# An antibody Fv against a Streptomyces DksA C4-type domain

The starting design was an antibody Fv set against a DksA C4-type domain-containing protein from Streptomyces. All structures and binding effects described here came from computation, not measurement. Residues are numbered sequentially along each chain.

Target: MSDMPSHLDLLRFLERVQLQQLDQTRRWIAAEEARQAEIAARQPPPPPPDWVITAGRGPALPGTAGARTVHVGGCGMAHGTSRPVTRDQALRAITVEDVPPCQYCRPDSELGVLD

Starting design: VH: EVQLVESGGGLVQPGGSLRLSCAASGFIISPWRINWVRQAPGKGLEWVGEITKKGDTVTTHYAESVKGRFTISRDDSKNSLYLQMNSLKTEDTAVYYCARIIVIFLPSGSIIYRLGPWGQGTTVTVSS VL: DIVMTQTPLSLSVTPGQPASISCKSSQSLVDSDGNTGLNWVLQKPGQSPQRLIYEGSNRYSGVPDRFSGSGSGTDFTLKISRVEAEDVGVYYCMQLFGLPTFGQGTKLEIK

This is the structural model for those sequences.
């Protein structure tokens, strides 16, 4: 029917961009605070976990899980709260729990999910 | 959320044609072994055909009951698959599902297979 | 093609009692590494099929623990320890080693 985005569609897109920008700024602040603390302590940072699962932004409804995404550890697209998982947990999340893999870091490929 | 969604079902006369769509979300369709499965009213599940990709080569396989009449194709730009059904017969009346078979290459060298989620299906009715 | 044979084709069970469904394949569904290609799905009345068991014995997410799968080689069994009203439907075994094939289905009813 319509090939053009509606006014509501455009406003929803703007909201999403603004939330992403705020979230990125908060992560930069946290990273700088951690960097300063590490410099003061002179300790090397721990290695990232091999795999993480992130929750979506916003509150989860009662009785439902928020949207989740699987990432390779250290993925720059792993926004929001993340939980380290084992290889087997990551694989089951993708193949049994239907959690989508990140399209940028491609944990599915790293886990051996083939064509 | 990982999903496959079927569409395009409807009423068609014997000898007619219909094209079903299977749209994927939450994964890129190119890691795949994607299958069409159908269920006639009151009957069990029947495999219809599959599409696979090896490198740049796309291979299709079909059940004998539909070979020569049905064609599976893909459109990577729309992350979608299609089932083109020609020369339809009344026995083709069914709910049609698409389903992913997930192929996993383990570090041990083993290959294992898991079934992805089923969609709701789309109903095809072939009658005069 | 790998032929899948289910028994029984129909099963009527008193609520709270166990149920057992057998699936036999024309070829082994266990490979040389011990991986199993046998799956179970359930189709509740008026619904699309839903996944129950993968690799012979593992439950998919959300499947109650009263469902269990067992077996090896060509002989596999799905058990329901205590049948509930929501378990009514048609159960299919299917294999994923070759071109997918299904058993004939087992209709579970409450008596």
């Amino acid at each position: 029917m319509s090939d053009m985005p509606s006014h509501l569609d455009l406003l929803r897109f703007l909201e999403r961009v603004q939330l992403q920008q705020l979230d990125q700024t908060r992560r930069w602040i946290a990273a700088e605070e951690a960097r300063q603390a590490e410099i003061a302590a002179r300790q090397p940072p721990p290695p990232p976990p091999d795999w993480v699962i992130t929750a979506g932004r916003g509150p989860a409804l009662p009785g439902t899980a928020g949207a989740r995404t699987v990432h390779v550890g250290g993925c720059g697209m792993a926004h929001g709260t993340s939980r380290p998982v084992t290889r087997d947990q990551a694989l089951r999340a993708i193949t049994v729990e239907d959690v989508p893999p990140c399209q940028y870091c491609r944990p599915d490929s790293e886990l051996g999910v083939l064509d | 959320e990982v999903q496959l969604v079927e569409s395009g079902g409807g009423l068609v006369q014997p000898g007619g044609s219909l094209r079903l769509s299977c749209a994927a979300s939450g994964f890129i369709i190119s890691p795949w072994r994607i299958n069409w499965v159908r269920q006639a009213p009151g009957k069990g599940l029947e495999w219809v055909g599959e599409i696979t990709k090896k490198g740049d080569t796309v291979t299709t396989h079909y059940a004998e009951s539909v070979k020569g009449r049905f064609t599976i194709s893909r459109d990577d730009s729309k992350n979608s698959l299609y089932l083109q059904m020609n020369s339809l017969k009344t026995e083709d009346t069914a709910v049609y599902y698409c389903a992913r078979i997930i192929v996993i290459f383990l570090p041990s060298g083993s290959i294992i297979y898991r079934l992805g989620p089923w969609g709701q299906g789309t109903t095809v009715t072939v009658s005069s | 093609d790998i032929v899948m044979t289910q028994t029984p084709l129909s099963l009527s069970v008193t609520p709270g009692q166990p149920a057992s469904i057998s699936c036999k394949s024309s070829q082994s569904l266990v490979d040389s590494d011990g991986n199993t290609g046998l799956n179970w799905v359930l189709q509740k009345p008026g619904q699309s099929p839903q996944r129950l068991i993968y690799e012979g014995s593992n439950r998919y997410s959300g499947v109650p623990d009263r469902f269990s799968g067992s077996g090896s080689g060509t002989d596999f069994t799905l058990k329901i320890s205590r049948v509930e009203a929501e378990d009514v439907g048609v159960y299919y075994c299917m294999q994923l080693f070759g071109l997918p094939t299904f058993g004939q289905g087992t209709k579970l009813e409450i008596k």

In VH, CDR-H3 lay against target helix residues Arg87, Leu91 and Thr95 and formed backbone hydrogen bonds with target loop residues Gly112 and Leu114. VL Tyr54 and Tyr60 rested on target Val96, while VL Arg51 formed a salt bridge with target Asp98.

## 1. VH Pro31→Glu, VH Ile104→Thr and VL Ser61→Ile

With these changes, predicted engagement was severely impaired, and the start remained the working design. No reliable pose emerged. Losing the hydrophobic contact of VH Ile104 with target Leu91 and Thr95 was a plausible cause, although the three effects could not be separated.

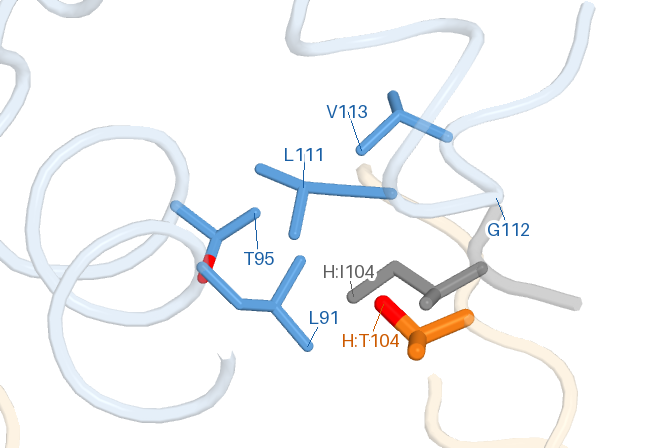
VH Ile104→Thr overlaid on the earlier pose near target Leu91 and Thr95, with the old side chain gray, the new orange and target residues blue. The close-ups each come from a single predicted structure, whose polar contacts are dashed; the text follows the consensus of the predictions, so the two can differ.

## 2. VH Arg114→Lys

The lysine form was predicted to grip far less tightly. Arginine had hydrogen-bonded to target Thr95, whereas this variant could not be placed with confidence. Since lysine kept the charge, the reach or hydrogen-bonding geometry of the guanidinium group probably mattered.

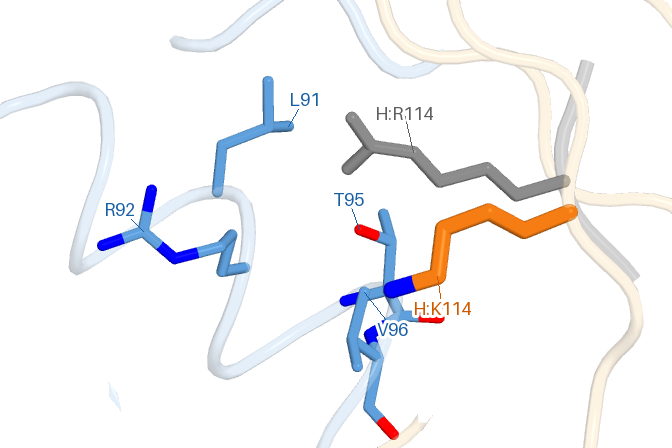
VH Arg114→Lys overlaid on the earlier pose near target Thr95 and Val96.

## 3. VH Ile29→Ser

Introducing serine raised the computed affinity, and the change was carried forward. In CDR-H1, isoleucine had made no lasting target contact. Serine brushed target Arg106 and Asp115, and VH Arg114 now also rested against target Thr95. A small polar residue may have better suited those charged neighbors.

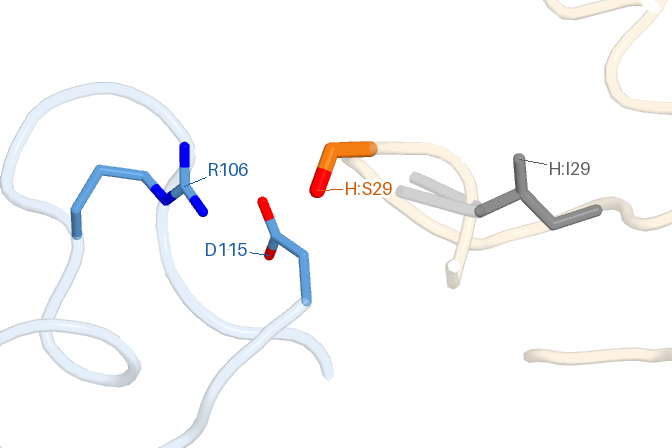
VH Ile29→Ser near target Arg106 and Asp115, with the old binder overlaid on the new pose.

## 4. VH Ile28→Leu

This variant showed essentially unchanged predicted binding and was not kept. Isoleucine had lacked a steady partner, and its isomer only grazed target Gln103, apparently too lightly to matter.

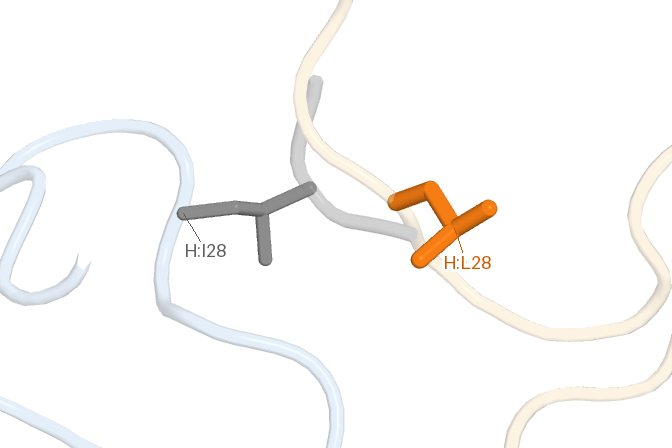
VH Ile28→Leu, with the old binder overlaid on the new pose and no target residue close enough to draw.

## 5. VH Arg114→Gly

The binder bearing glycine was expected to stick far worse than the working design. The side chain that had both touched and hydrogen-bonded to target Thr95 was gone, and no dependable pose remained. Added loop flexibility may have compounded the loss.

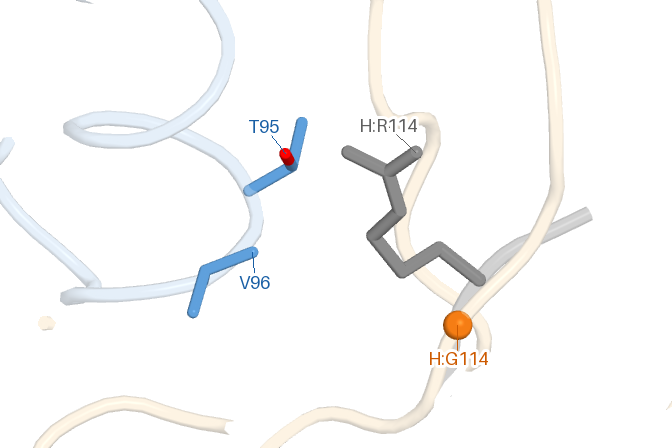
VH Arg114→Gly overlaid on the earlier pose near target Thr95 and Val96.

## 6. VH Phe105→Thr

The threonine variant performed better in the predictions and became the working design. It kept the backbone hydrogen bond to target Gly112 but gave up phenylalanine's packing against target Gly112 and Leu114. The ring was evidently dispensable, though the contacts did not explain the gain.

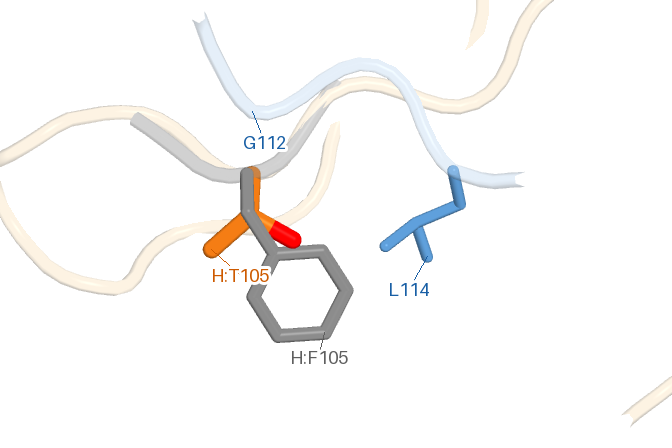
VH Phe105→Thr beside target Gly112 and Leu114.

## 7. VH Ser30→Pro, Val103→Arg and Pro107→Lys

When the binder took on these changes, modelled engagement fell sharply. VH Val103 had held target Leu114 and VH Pro107 had met target Arg87, but the variant's placement was uncertain. Lysine might have repelled that arginine, or the new proline strained CDR-H1; neither effect was isolated.

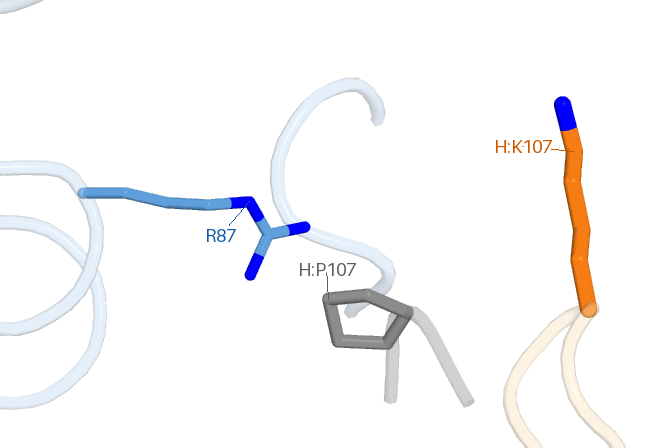
VH Pro107→Lys overlaid on the earlier pose near target Arg87.

## 8. VH Arg114→Ile

The isoleucine form had a weaker predicted grip. It made only glancing contact with target Thr95 and lost arginine's hydrogen bond, suggesting that a shorter hydrocarbon could replace neither the reach nor the polar tip.

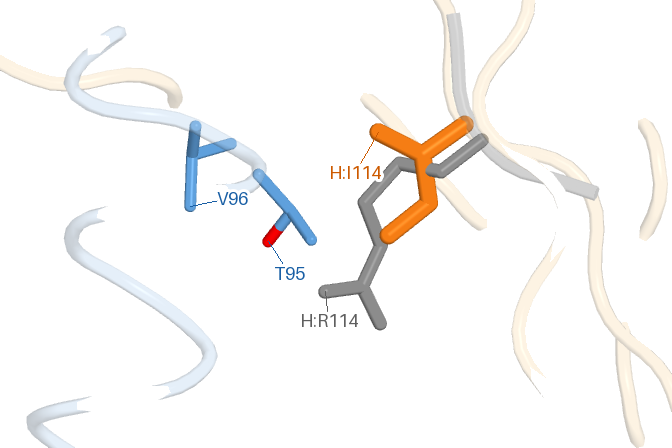
VH Arg114→Ile beside target Thr95 and Val96.

## 9. VL Tyr60→Trp

Placing tryptophan here in CDR-L2 lowered the computed affinity. Like tyrosine, it lay against target Val96, but packing was lost between VH Phe27 and target Arg106, and between VH Arg114 and target Thr95. The larger ring may have shifted how the Fv sat.

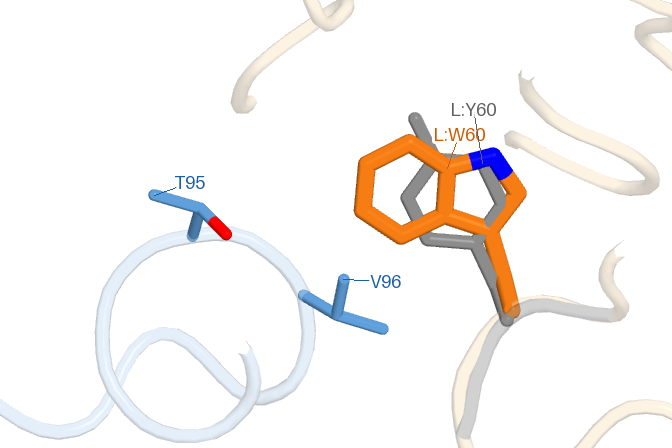
VL Tyr60→Trp beside target Thr95 and Val96.

## 10. VL Tyr60→Phe

The phenylalanine variant showed poorer predicted binding. Its ring still met target Val96, while VH Ile28 gained contact with target Gln103 and VH Phe27 lost it with target Arg106. Tyrosine's hydroxyl thus seemed useful, although no hydrogen bond accounted for its value.

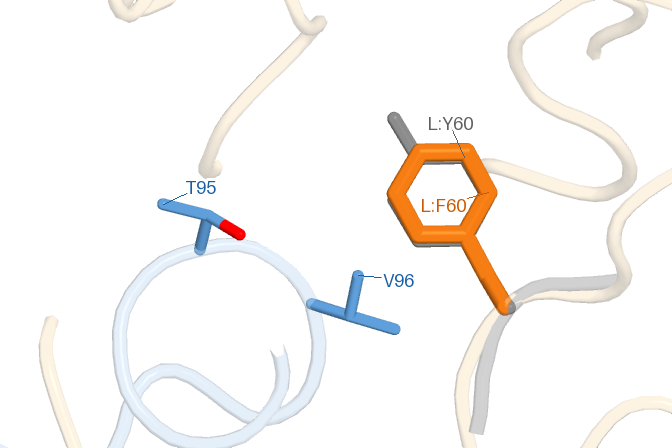
VL Tyr60→Phe beside target Thr95 and Val96.

## 11. VH Ile102→Leu, VL Tyr54→Val and VL Tyr60→Leu

The binder bearing these changes was predicted to hold far worse than the working design. VH Leu102 still met target Thr95 and VL Leu60 met target Val96, but VL Val54 scarcely reached the latter. A new backbone hydrogen bond between VL Arg59 and target Arg92 did not compensate. Losing both aromatic rings may have been costly, though no single change could be blamed.

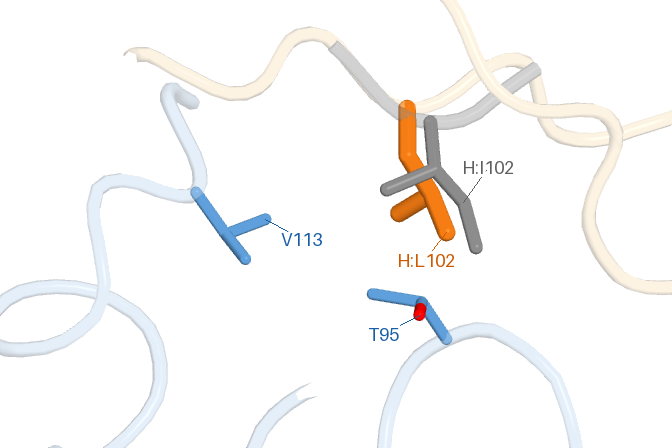
VH Ile102→Leu beside target Thr95 and Val113.

## 12. VH Val103→Ile, VH Arg114→Tyr and VL Tyr60→Ser

As modelled, this variant performed far worse than the working design and had no trustworthy pose. It removed both the arginine bonded to target Thr95 and a tyrosine covering target Val96. Earlier single changes made these likelier causes than the conservative swap beside target Leu114.

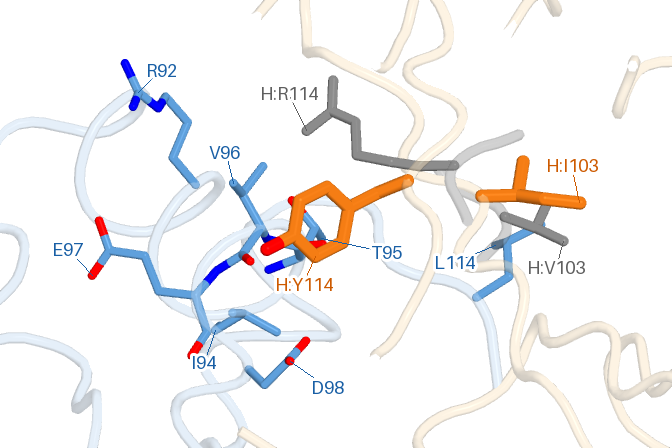
VH Arg114→Tyr and Val103→Ile overlaid on the earlier pose near target Thr95, Val96 and Leu114.

## 13. VH Pro107→Glu

With glutamate, predicted engagement was preserved, and the working design kept proline. Glutamate maintained contact with target Arg87 and added a salt bridge, while VH Trp32 gained contact with target Asp115. The cost of stripping water from the charges may have offset their attraction.

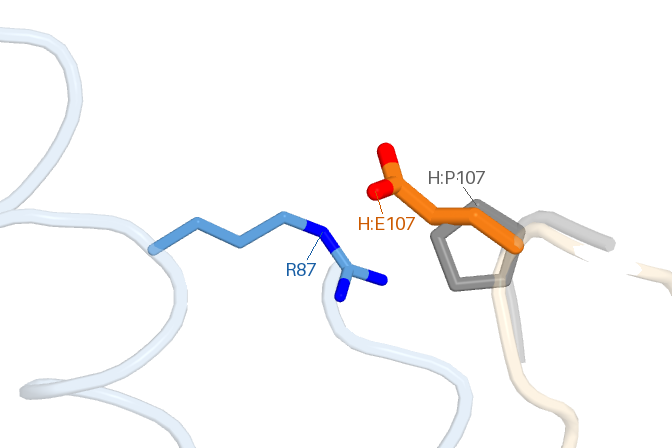
VH Pro107→Glu beside target Arg87.

## 14. VH Arg114→Thr

The threonine form was computed to grip far less tightly, and its position on the target was unresolved. Threonine can donate a hydrogen bond, but it was probably too short to reproduce arginine's bond to target Thr95.

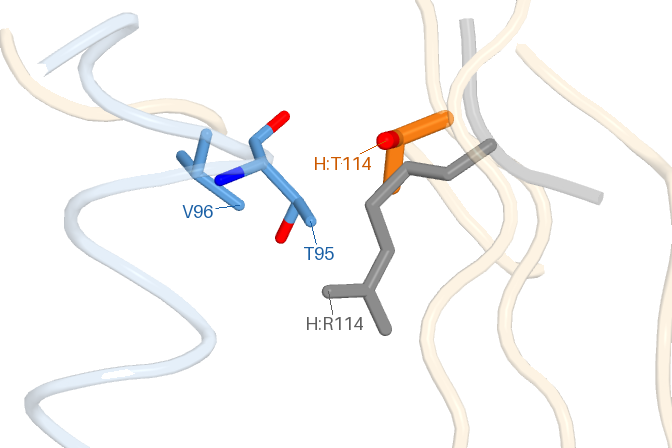
VH Arg114→Thr overlaid on the earlier pose near target Thr95 and Val96.

## 15. VH Val103→Arg, Thr105→Arg and Pro107→Glu

Introducing these changes raised the predicted affinity, and all three entered the working design. VH Arg103 retained valine's backbone bond and packing with target Leu114. VH Arg105 kept the backbone bond to target Gly112 and added contact with target Leu114, while VH Glu107 formed a salt bridge with target Arg87.

Glutamate alone had been neutral, which implicated one or both arginines, perhaps in combination with it. Their long aliphatic stems can cover a leucine, and their charge may have suited the target's acidic C-terminal end, although neither formed a salt bridge.

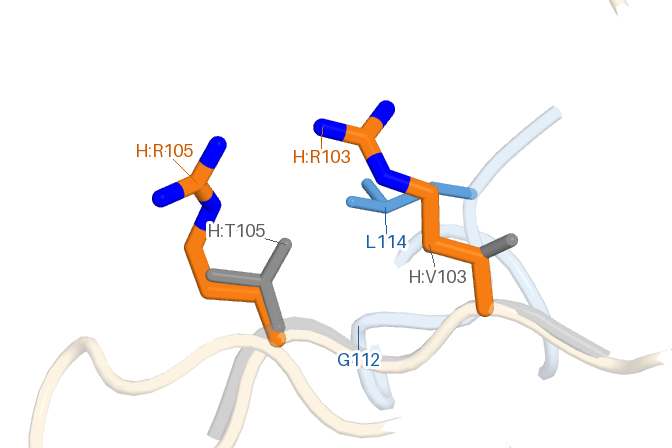
VH Val103→Arg and Thr105→Arg beside target Gly112 and Leu114.

## 16. VH Glu107→Leu

The leucine variant showed about the same predicted binding, so glutamate stayed. Leucine leaned on target Arg87 without a salt bridge, again suggesting that the ion pair brought little net benefit.

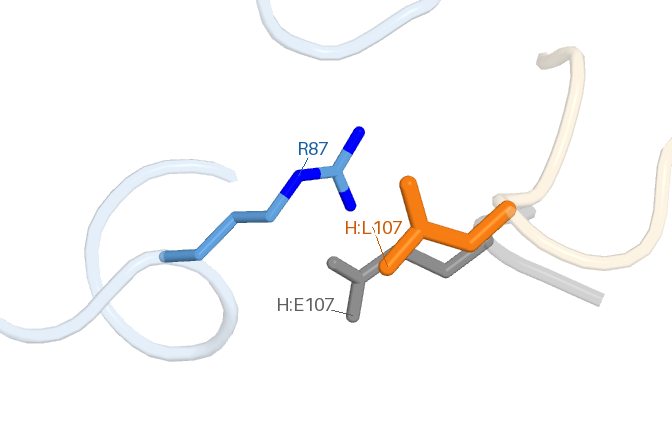
VH Glu107→Leu beside target Arg87.

## 17. VL Ser61→Ala

The binder bearing alanine was expected to stick about as well as the working design, and serine was retained. Both residues merely skimmed target Val96 and Glu97, so the hydroxyl appeared to contribute little.

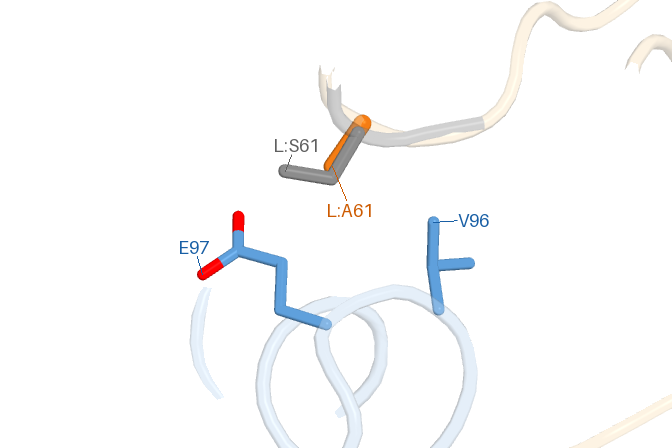
VL Ser61→Ala beside target Val96 and Glu97.

## The final design and the target's preferences

The best design was that of trial 15, whose predicted binding was far better than the start's. Relative to the start, it carried VH Ile29→Ser, Val103→Arg, Phe105→Arg and Pro107→Glu.

Final design: VH: EVQLVESGGGLVQPGGSLRLSCAASGFISSPWRINWVRQAPGKGLEWVGEITKKGDTVTTHYAESVKGRFTISRDDSKNSLYLQMNSLKTEDTAVYYCARIIRIRLESGSIIYRLGPWGQGTTVTVSS VL: DIVMTQTPLSLSVTPGQPASISCKSSQSLVDSDGNTGLNWVLQKPGQSPQRLIYEGSNRYSGVPDRFSGSGSGTDFTLKISRVEAEDVGVYYCMQLFGLPTFGQGTKLEIK

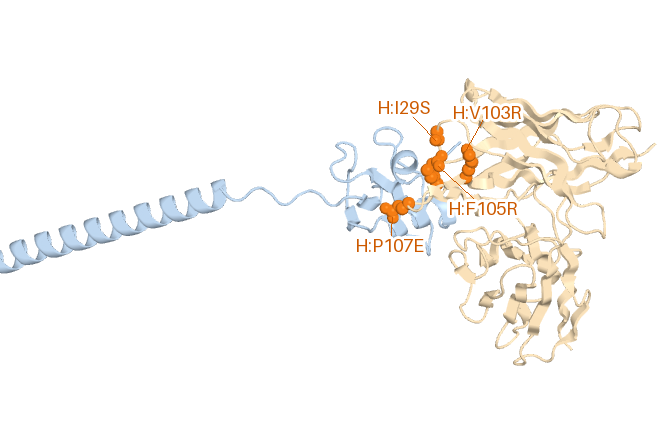
The whole final complex, with the target pale blue, the binder pale orange and side chains that differ from the start as orange spheres.

The confidently modelled interface centered on target Thr95 and Val96. There the predictions favored arginine at VH 114 over lysine, glycine, isoleucine and threonine, and tyrosine at VL 60 over tryptophan and phenylalanine. VH Ile102, VH Ile104 and VL Tyr54 supplied further hydrophobic contact, though none was changed alone. VL Arg51 paired with target Asp98 and VH Glu1 with target Arg68, but neither was varied.

Along target Gly112 and Leu114, the favored arrangement was backbone pairing through arginines at VH 103 and 105, accompanied by VH Glu107. That last position also tolerated leucine, and conservative changes at VH 28 and VL 61 made little difference. At VH 29, small, polar serine was preferred to isoleucine. Above all, the predictions favored leaving the contacts around target Thr95 and Val96 intact, avoiding even close substitutes for VH Arg114 and VL Tyr60.